# Antibody Fv variants against a Mollicutes UPF0122 protein

The target is a probable UPF0122 protein from Mollicutes.

Target sequence: MKLKNNLLEKTLELSELFKIYKELLTDKQKQYFELYIDEDLSLSEIADEFNISKTAVYDSISKTSKLLFSLETKLHLKQKQDLLISLINKIETNQIDEKQFIKSLKEVIWWKY

Starting Fv, with VH and VL each numbered sequentially: VH: QVQLVQSGAEVKKPGASVKVSCKASGYTFDTYQDHWVRQAPGQGLEWMGRILHQDGLIKYAPRLQDRVTMTRDTSTSTVYMELSSLRSEDTAVYYCARIYVSVRLYMEVWGQGTTVTVSS VL: DVVMTQSPLSLPVTLGQPASISCKSSQSLLDDRGNNWLNWFQQRPGQSPRRLIYKASNRDSGVPDRFSGSGSGTDFTLKISRVEAEDVGVYYCMQHIVYPGTFGQGTRLEIK

All structures and outcomes here are computed predictions, and none has been confirmed by experiment.

## The binder near target Glu45 and Glu49

Round 1 makes the change VH Ile58Leu in CDR-H2, and the variant ranks about level with the starting design. Either side chain only grazes target Glu49, so moving the branch point alters little locally. New hydrogen bonds to target Glu39 appear elsewhere in VH without improving the ranking. The starting design remains the template, meaning the best design so far, on which the next change is made.

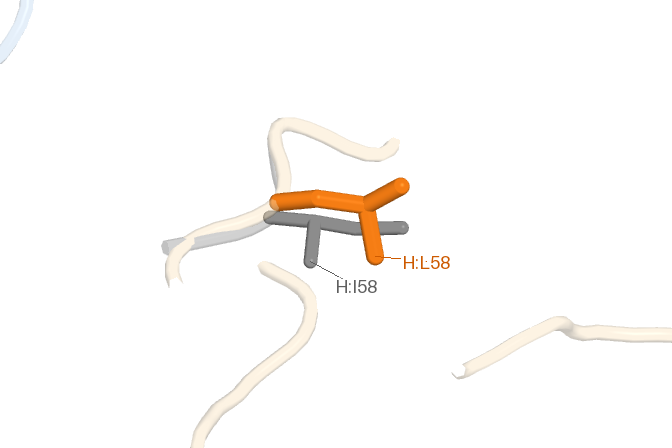
VH Ile58Leu, with the old side chain gray and the new one orange; target residues, blue in close-ups, are too distant to be drawn here. Dashes in these pictures mark polar contacts in a single prediction; the description keeps to bonds found in a majority of the models.

Round 2 tries VL Gly101His in CDR-L3. It ranks better and becomes the template. Glycine has no side chain and makes no lasting contact with the target, whereas histidine hydrogen-bonds to target Glu45. The gain probably comes from putting a hydrogen-bond donor within reach of this carboxylate, at a position with no existing contact to lose.

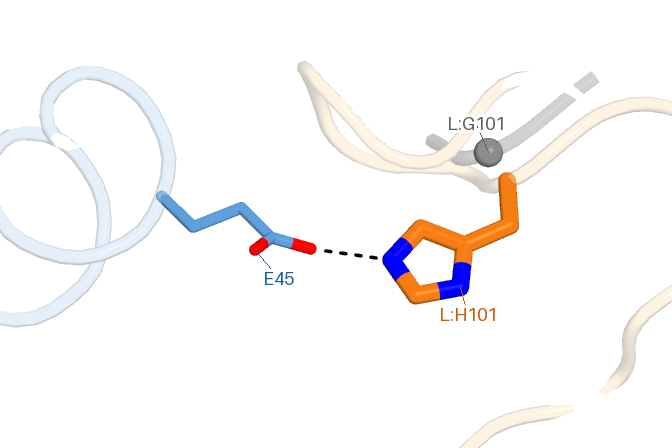
VL Gly101His beside target Glu45.

## The VH loops facing target Glu34 to Asp40

In round 3, VH Gln33Lys in CDR-H1 leaves the ranking essentially unchanged. Glutamine hydrogen-bonds to the backbone of target Glu39. Lysine keeps that bond and also reaches target Asp40, through a backbone hydrogen bond and a salt bridge. These additions bring no clear benefit, perhaps because removing water from a charged group offsets what its pairing gains. The template keeps glutamine.

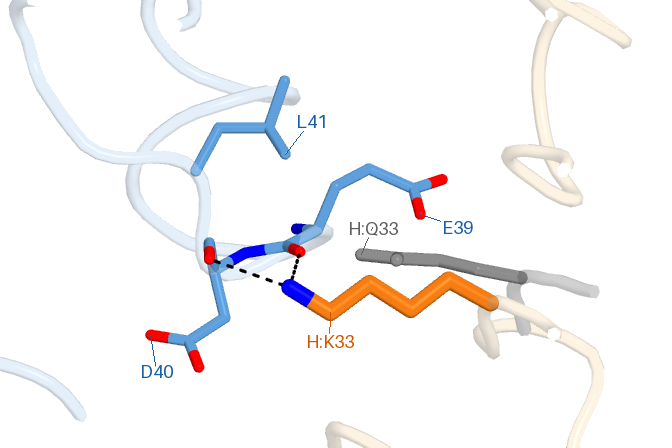
VH Gln33Lys with target Glu39, Asp40 and Leu41.

Round 4 introduces VH Asp55Gln in CDR-H2, and the design ranks better. The aspartate sits close to target Glu34 and Glu39, which share its negative charge. Neutral glutamine hydrogen-bonds to both and rests against them and target Leu35. Relief of charge repulsion is a likely explanation, possibly helped by the new contacts. The change is carried forward alongside VL His101.

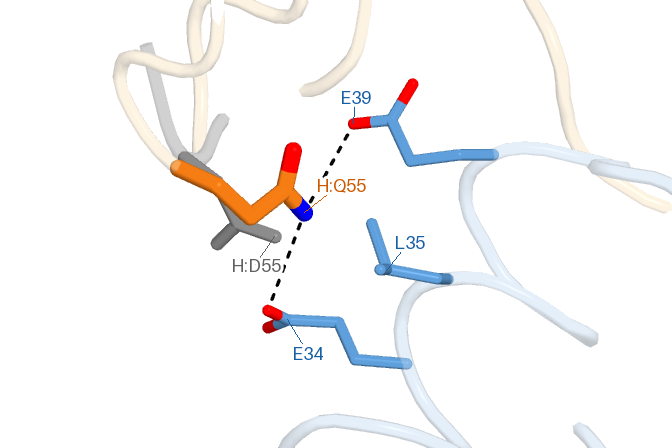
VH Asp55Gln with target Glu34, Leu35 and Glu39.

With VH Gln33Gly, round 5 ranks worse than the template. In the current template, VH Gln33 hydrogen-bonds to both the backbone and the side chain of target Glu39, a residue that glycine hardly reaches. Since lysine is tolerated here and glycine is not, the position seems to need a side chain long enough to donate a hydrogen bond to the target backbone. Glutamine stays.

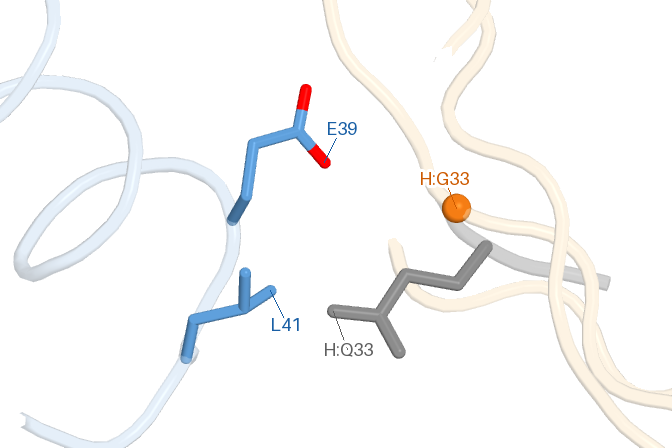
VH Gln33Gly near target Glu39 and Leu41.

## The VL loops around target Glu45

Round 6 tests VL Tyr99Ala in CDR-L3, which ranks worse and is dropped. The tyrosine lies against target Glu45 and Asp48, while alanine only brushes the glutamate. Across the interface, VH Gln33 and VH Gln55 also lose hydrogen bonds to target Glu39. An aromatic ring can cover the carbon portions of acidic side chains, and a methyl group is probably too small to do the same.

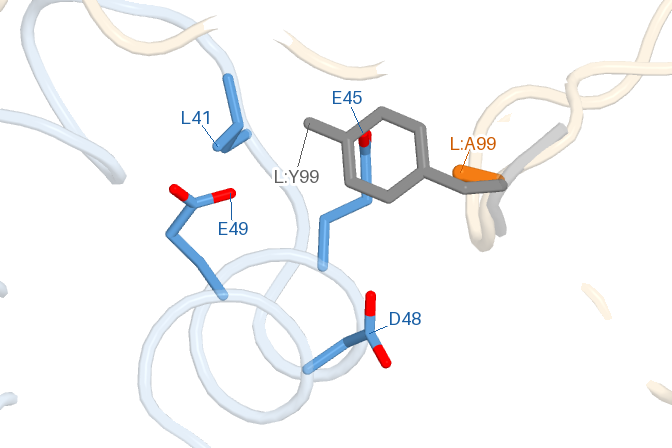
VL Tyr99Ala with target Leu41, Glu45, Asp48 and Glu49.

Round 7 puts VL Tyr99Ser at the same position, and this too ranks worse. Serine hydrogen-bonds to target Glu45, but the ring's packing is gone, and the same VH bonds to target Glu39 disappear. Taken together, alanine and serine suggest that the bulk of tyrosine matters and that a hydroxyl alone cannot replace it. The template retains VL Tyr99.

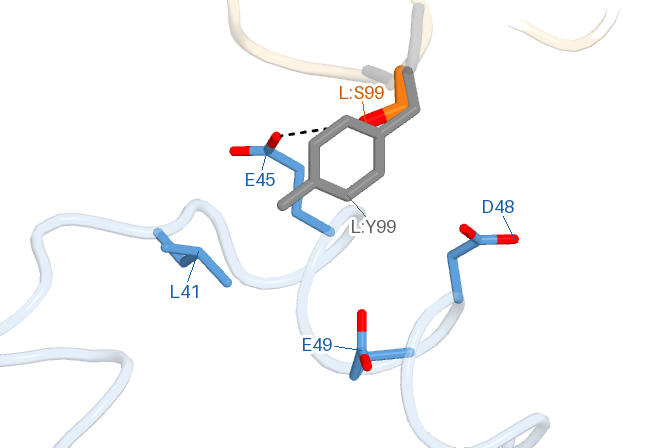
VL Tyr99Ser with target Leu41, Glu45, Asp48 and Glu49.

In round 8 the change is VL Trp37Arg in CDR-L1, and the result ranks better. Tryptophan lies across the target loop of Asp40, Leu41 and Ser42. Arginine still rests against target Asp40 and Ser42, but adds a hydrogen bond to the backbone of target Asp40 and salt bridges with target Asp40 and Glu45. Its long, positively charged side chain appears to suit this acidic patch by combining packing with charge pairing.

Contacts also shift in CDR-H2, which may contribute: VH Gln54 bonds to target Asp38, and VH Gln55 leaves target Glu39 for target Gln31. VL Arg37 joins the template.

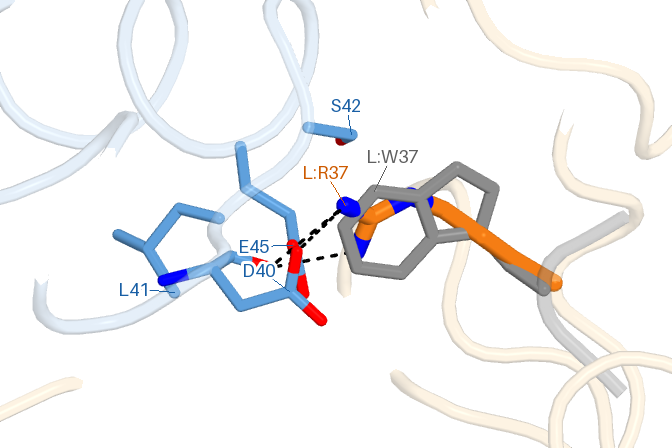
VL Trp37Arg with target Asp40, Leu41, Ser42 and Glu45.

## Contacts along the target helices

Round 9, VH Arg104Asn in CDR-H3, ranks about the same as the template. Arginine leans on target Leu12, and asparagine makes no persistent contact. In this template the arginine has no salt bridge to the target, and its touch on the leucine seems to add little. The change is not kept.

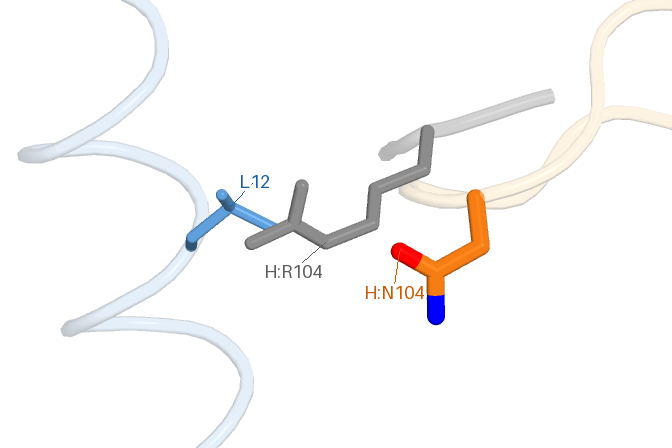
VH Arg104Asn near target Leu12.

Round 10 brings VH Ile58His, which ranks neither better nor worse. Histidine, like isoleucine and leucine, only skims target Glu49, suggesting that this position is peripheral. The bonds from VH Gln54 to target Asp38 and from VH Gln55 to target Gln31 vanish at no evident cost, so they are unlikely to explain the gain in round 8. Isoleucine is retained.

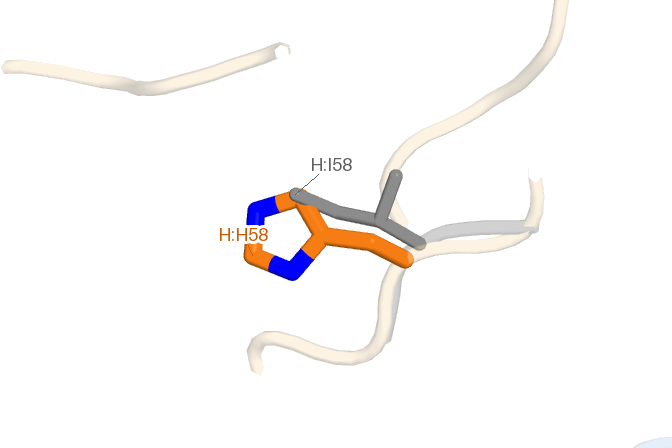
VH Ile58His, with no target residue near enough to be drawn.

For VL Asp32Ser in CDR-L1, round 11 gives a ranking on a par with the template. Both residues hydrogen-bond to target Tyr36 and sit against target Leu43. A small polar side chain apparently does this job with or without a negative charge. The template is unchanged.

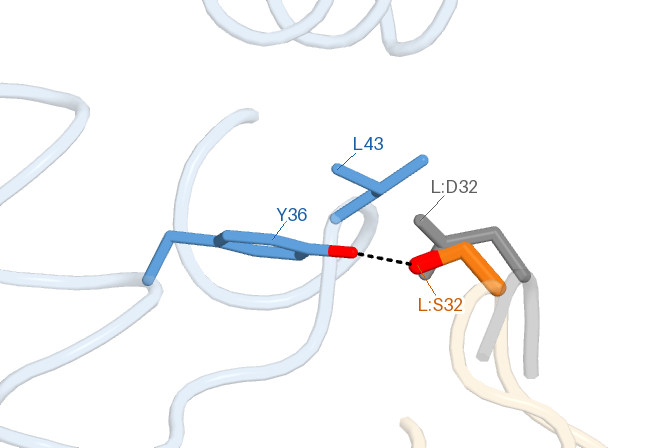
VL Asp32Ser with target Tyr36 and Leu43.

Round 12 makes the change VH Gln55Trp, and the ranking holds steady. Glutamine hydrogen-bonds to target Gln31 and Glu34 and touches target Leu35. Tryptophan keeps a bond to target Glu34 and spreads over target Lys30, Gln31 and Glu34. That such different neutral donors rank alike supports the idea that the original aspartate's drawback is its charge. Glutamine remains in the template.

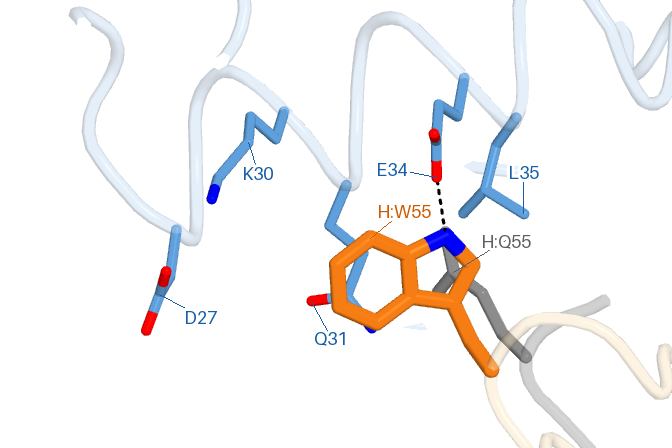
VH Gln55Trp among target Asp27, Lys30, Gln31, Glu34 and Leu35.

In round 13, VH Arg50Gly in CDR-H2 ranks far worse. Arginine forms a salt bridge with target Glu49, and glycine has no stable contact at all. Neighboring contacts rearrange as well: VH His53 engages target Glu34 and Leu35, while VH Leu52 loses target Glu39. The large drop plausibly reflects the missing charge pair together with a less well supported loop, though this one variant cannot separate the two. The template keeps arginine.

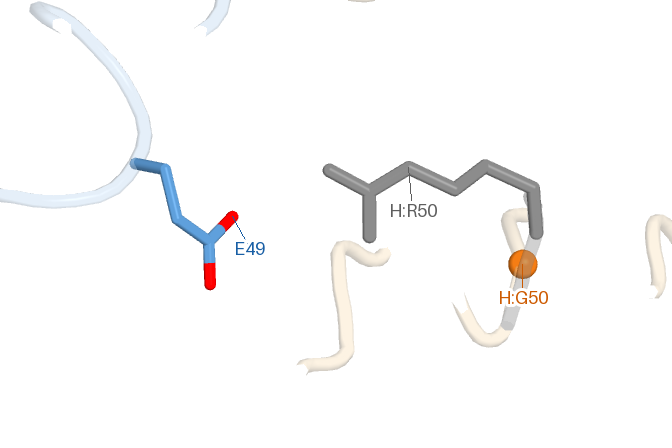
VH Arg50Gly opposite target Glu49.

## Around target Glu39 and Asp40

Round 14 tries VH Val101Phe in CDR-H3, with no real change in rank. Valine touches target Glu39, whereas the larger phenylalanine lies against target Asp38 and Asp40. One nonpolar contact with acidic residues seems simply to be traded for another, and valine stays.

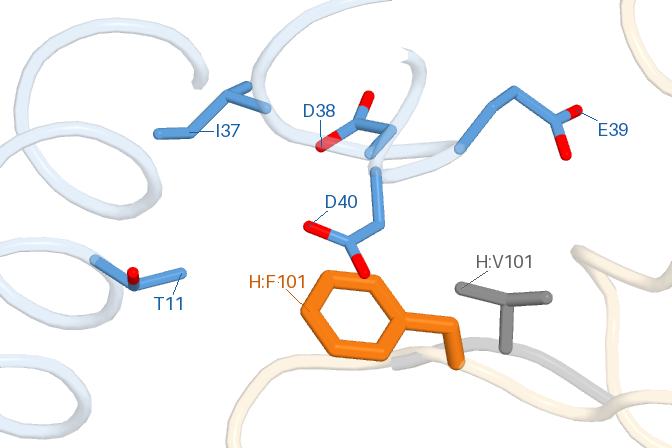
VH Val101Phe with target Thr11 and the target stretch from Ile37 to Asp40.

VH Tyr106Phe, also in CDR-H3, ranks level with the template in round 15. Tyrosine makes only glancing contact with target Asp40, and phenylalanine has no consistent partner. The tyrosine does hydrogen-bond to that aspartate in the starting design, but in the present template its hydroxyl looks dispensable. The change is not adopted.

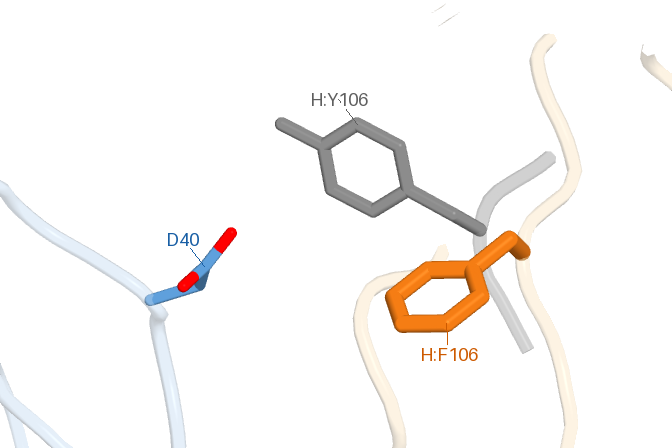
VH Tyr106Phe near target Asp40.

Round 16 tests VL Arg33Lys in CDR-L1, and the two designs rank much alike. Lysine preserves arginine's salt bridge with target Asp40, along with its packing and backbone hydrogen bond at target Tyr36. It gives up the bond to the backbone of target Leu41 and picks up contact with target Leu8. Either long, positive side chain appears to serve, and arginine is kept.

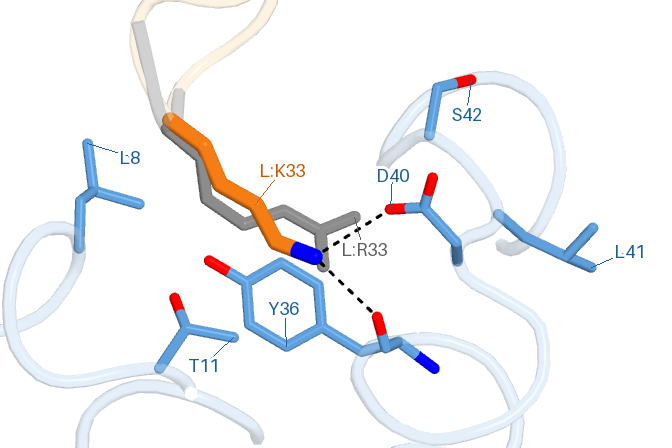
VL Arg33Lys with target Leu8, Thr11, Tyr36, Asp40, Leu41 and Ser42.

In round 17, VH Tyr32Arg in CDR-H1 ranks about even with the template. Tyrosine scarcely meets target Glu39, while arginine lies against it and forms a salt bridge. Meanwhile, VH Gln55 moves from target Gln31 to target Glu39, and VH Gln54 loses its bond to target Asp38. The contacts do not make clear why the new charge pair brings no gain. Tyrosine stays.

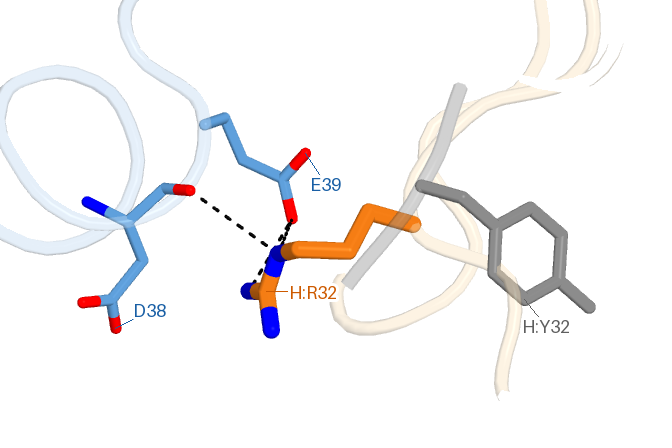
VH Tyr32Arg with target Asp38 and Glu39.

## The interface as a whole

The best design is the template left by round 8, carrying VL Gly101His, VH Asp55Gln and VL Trp37Arg. It ranks far better than the start, and its interface is predicted with moderate confidence.

Best design: VH: QVQLVQSGAEVKKPGASVKVSCKASGYTFDTYQDHWVRQAPGQGLEWMGRILHQQGLIKYAPRLQDRVTMTRDTSTSTVYMELSSLRSEDTAVYYCARIYVSVRLYMEVWGQGTTVTVSS VL: DVVMTQSPLSLPVTLGQPASISCKSSQSLLDDRGNNRLNWFQQRPGQSPRRLIYKASNRDSGVPDRFSGSGSGTDFTLKISRVEAEDVGVYYCMQHIVYPHTFGQGTRLEIK

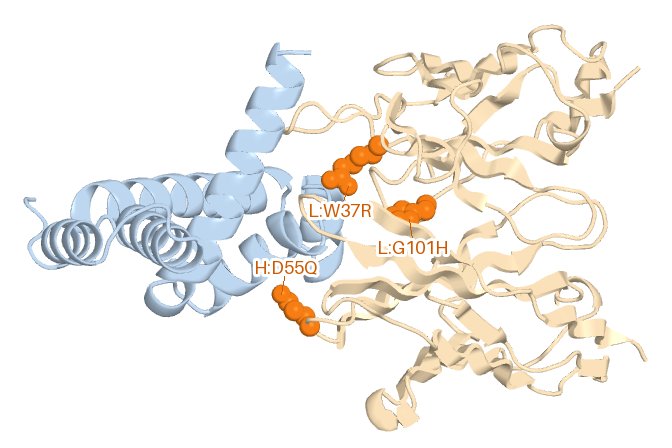
The whole final complex, with the target pale blue, the binder pale orange and the side chains that differ from the start as orange spheres.

This target presents an acidic surface on the helices flanking its Asp40 to Ser42 loop, and the predictions favor a binder that meets it with well placed positive charges and hydrogen-bond donors. They favor arginine at VH 50, paired with target Glu49, and at VL 37, paired with target Asp40 and Glu45. They also favor histidine at VL 101 for target Glu45, a long donor such as glutamine or lysine at VH 33 for the backbone of target Glu39, and a neutral donor such as glutamine or tryptophan at VH 55 beside target Glu34. At VL 99 they prefer the broad tyrosine ring against target Glu45 and Asp48.

The predictions disfavor a negative charge at VH 55, glycine at VH 33 and especially at VH 50, and small side chains at VL 99. They tolerate the changes tried at VH 32, 58, 101, 104 and 106 and at VL 32 and 33. Added positive charge is not enough in itself, since new salt bridges from VH 32 and VH 33 leave the predicted ranking where it is.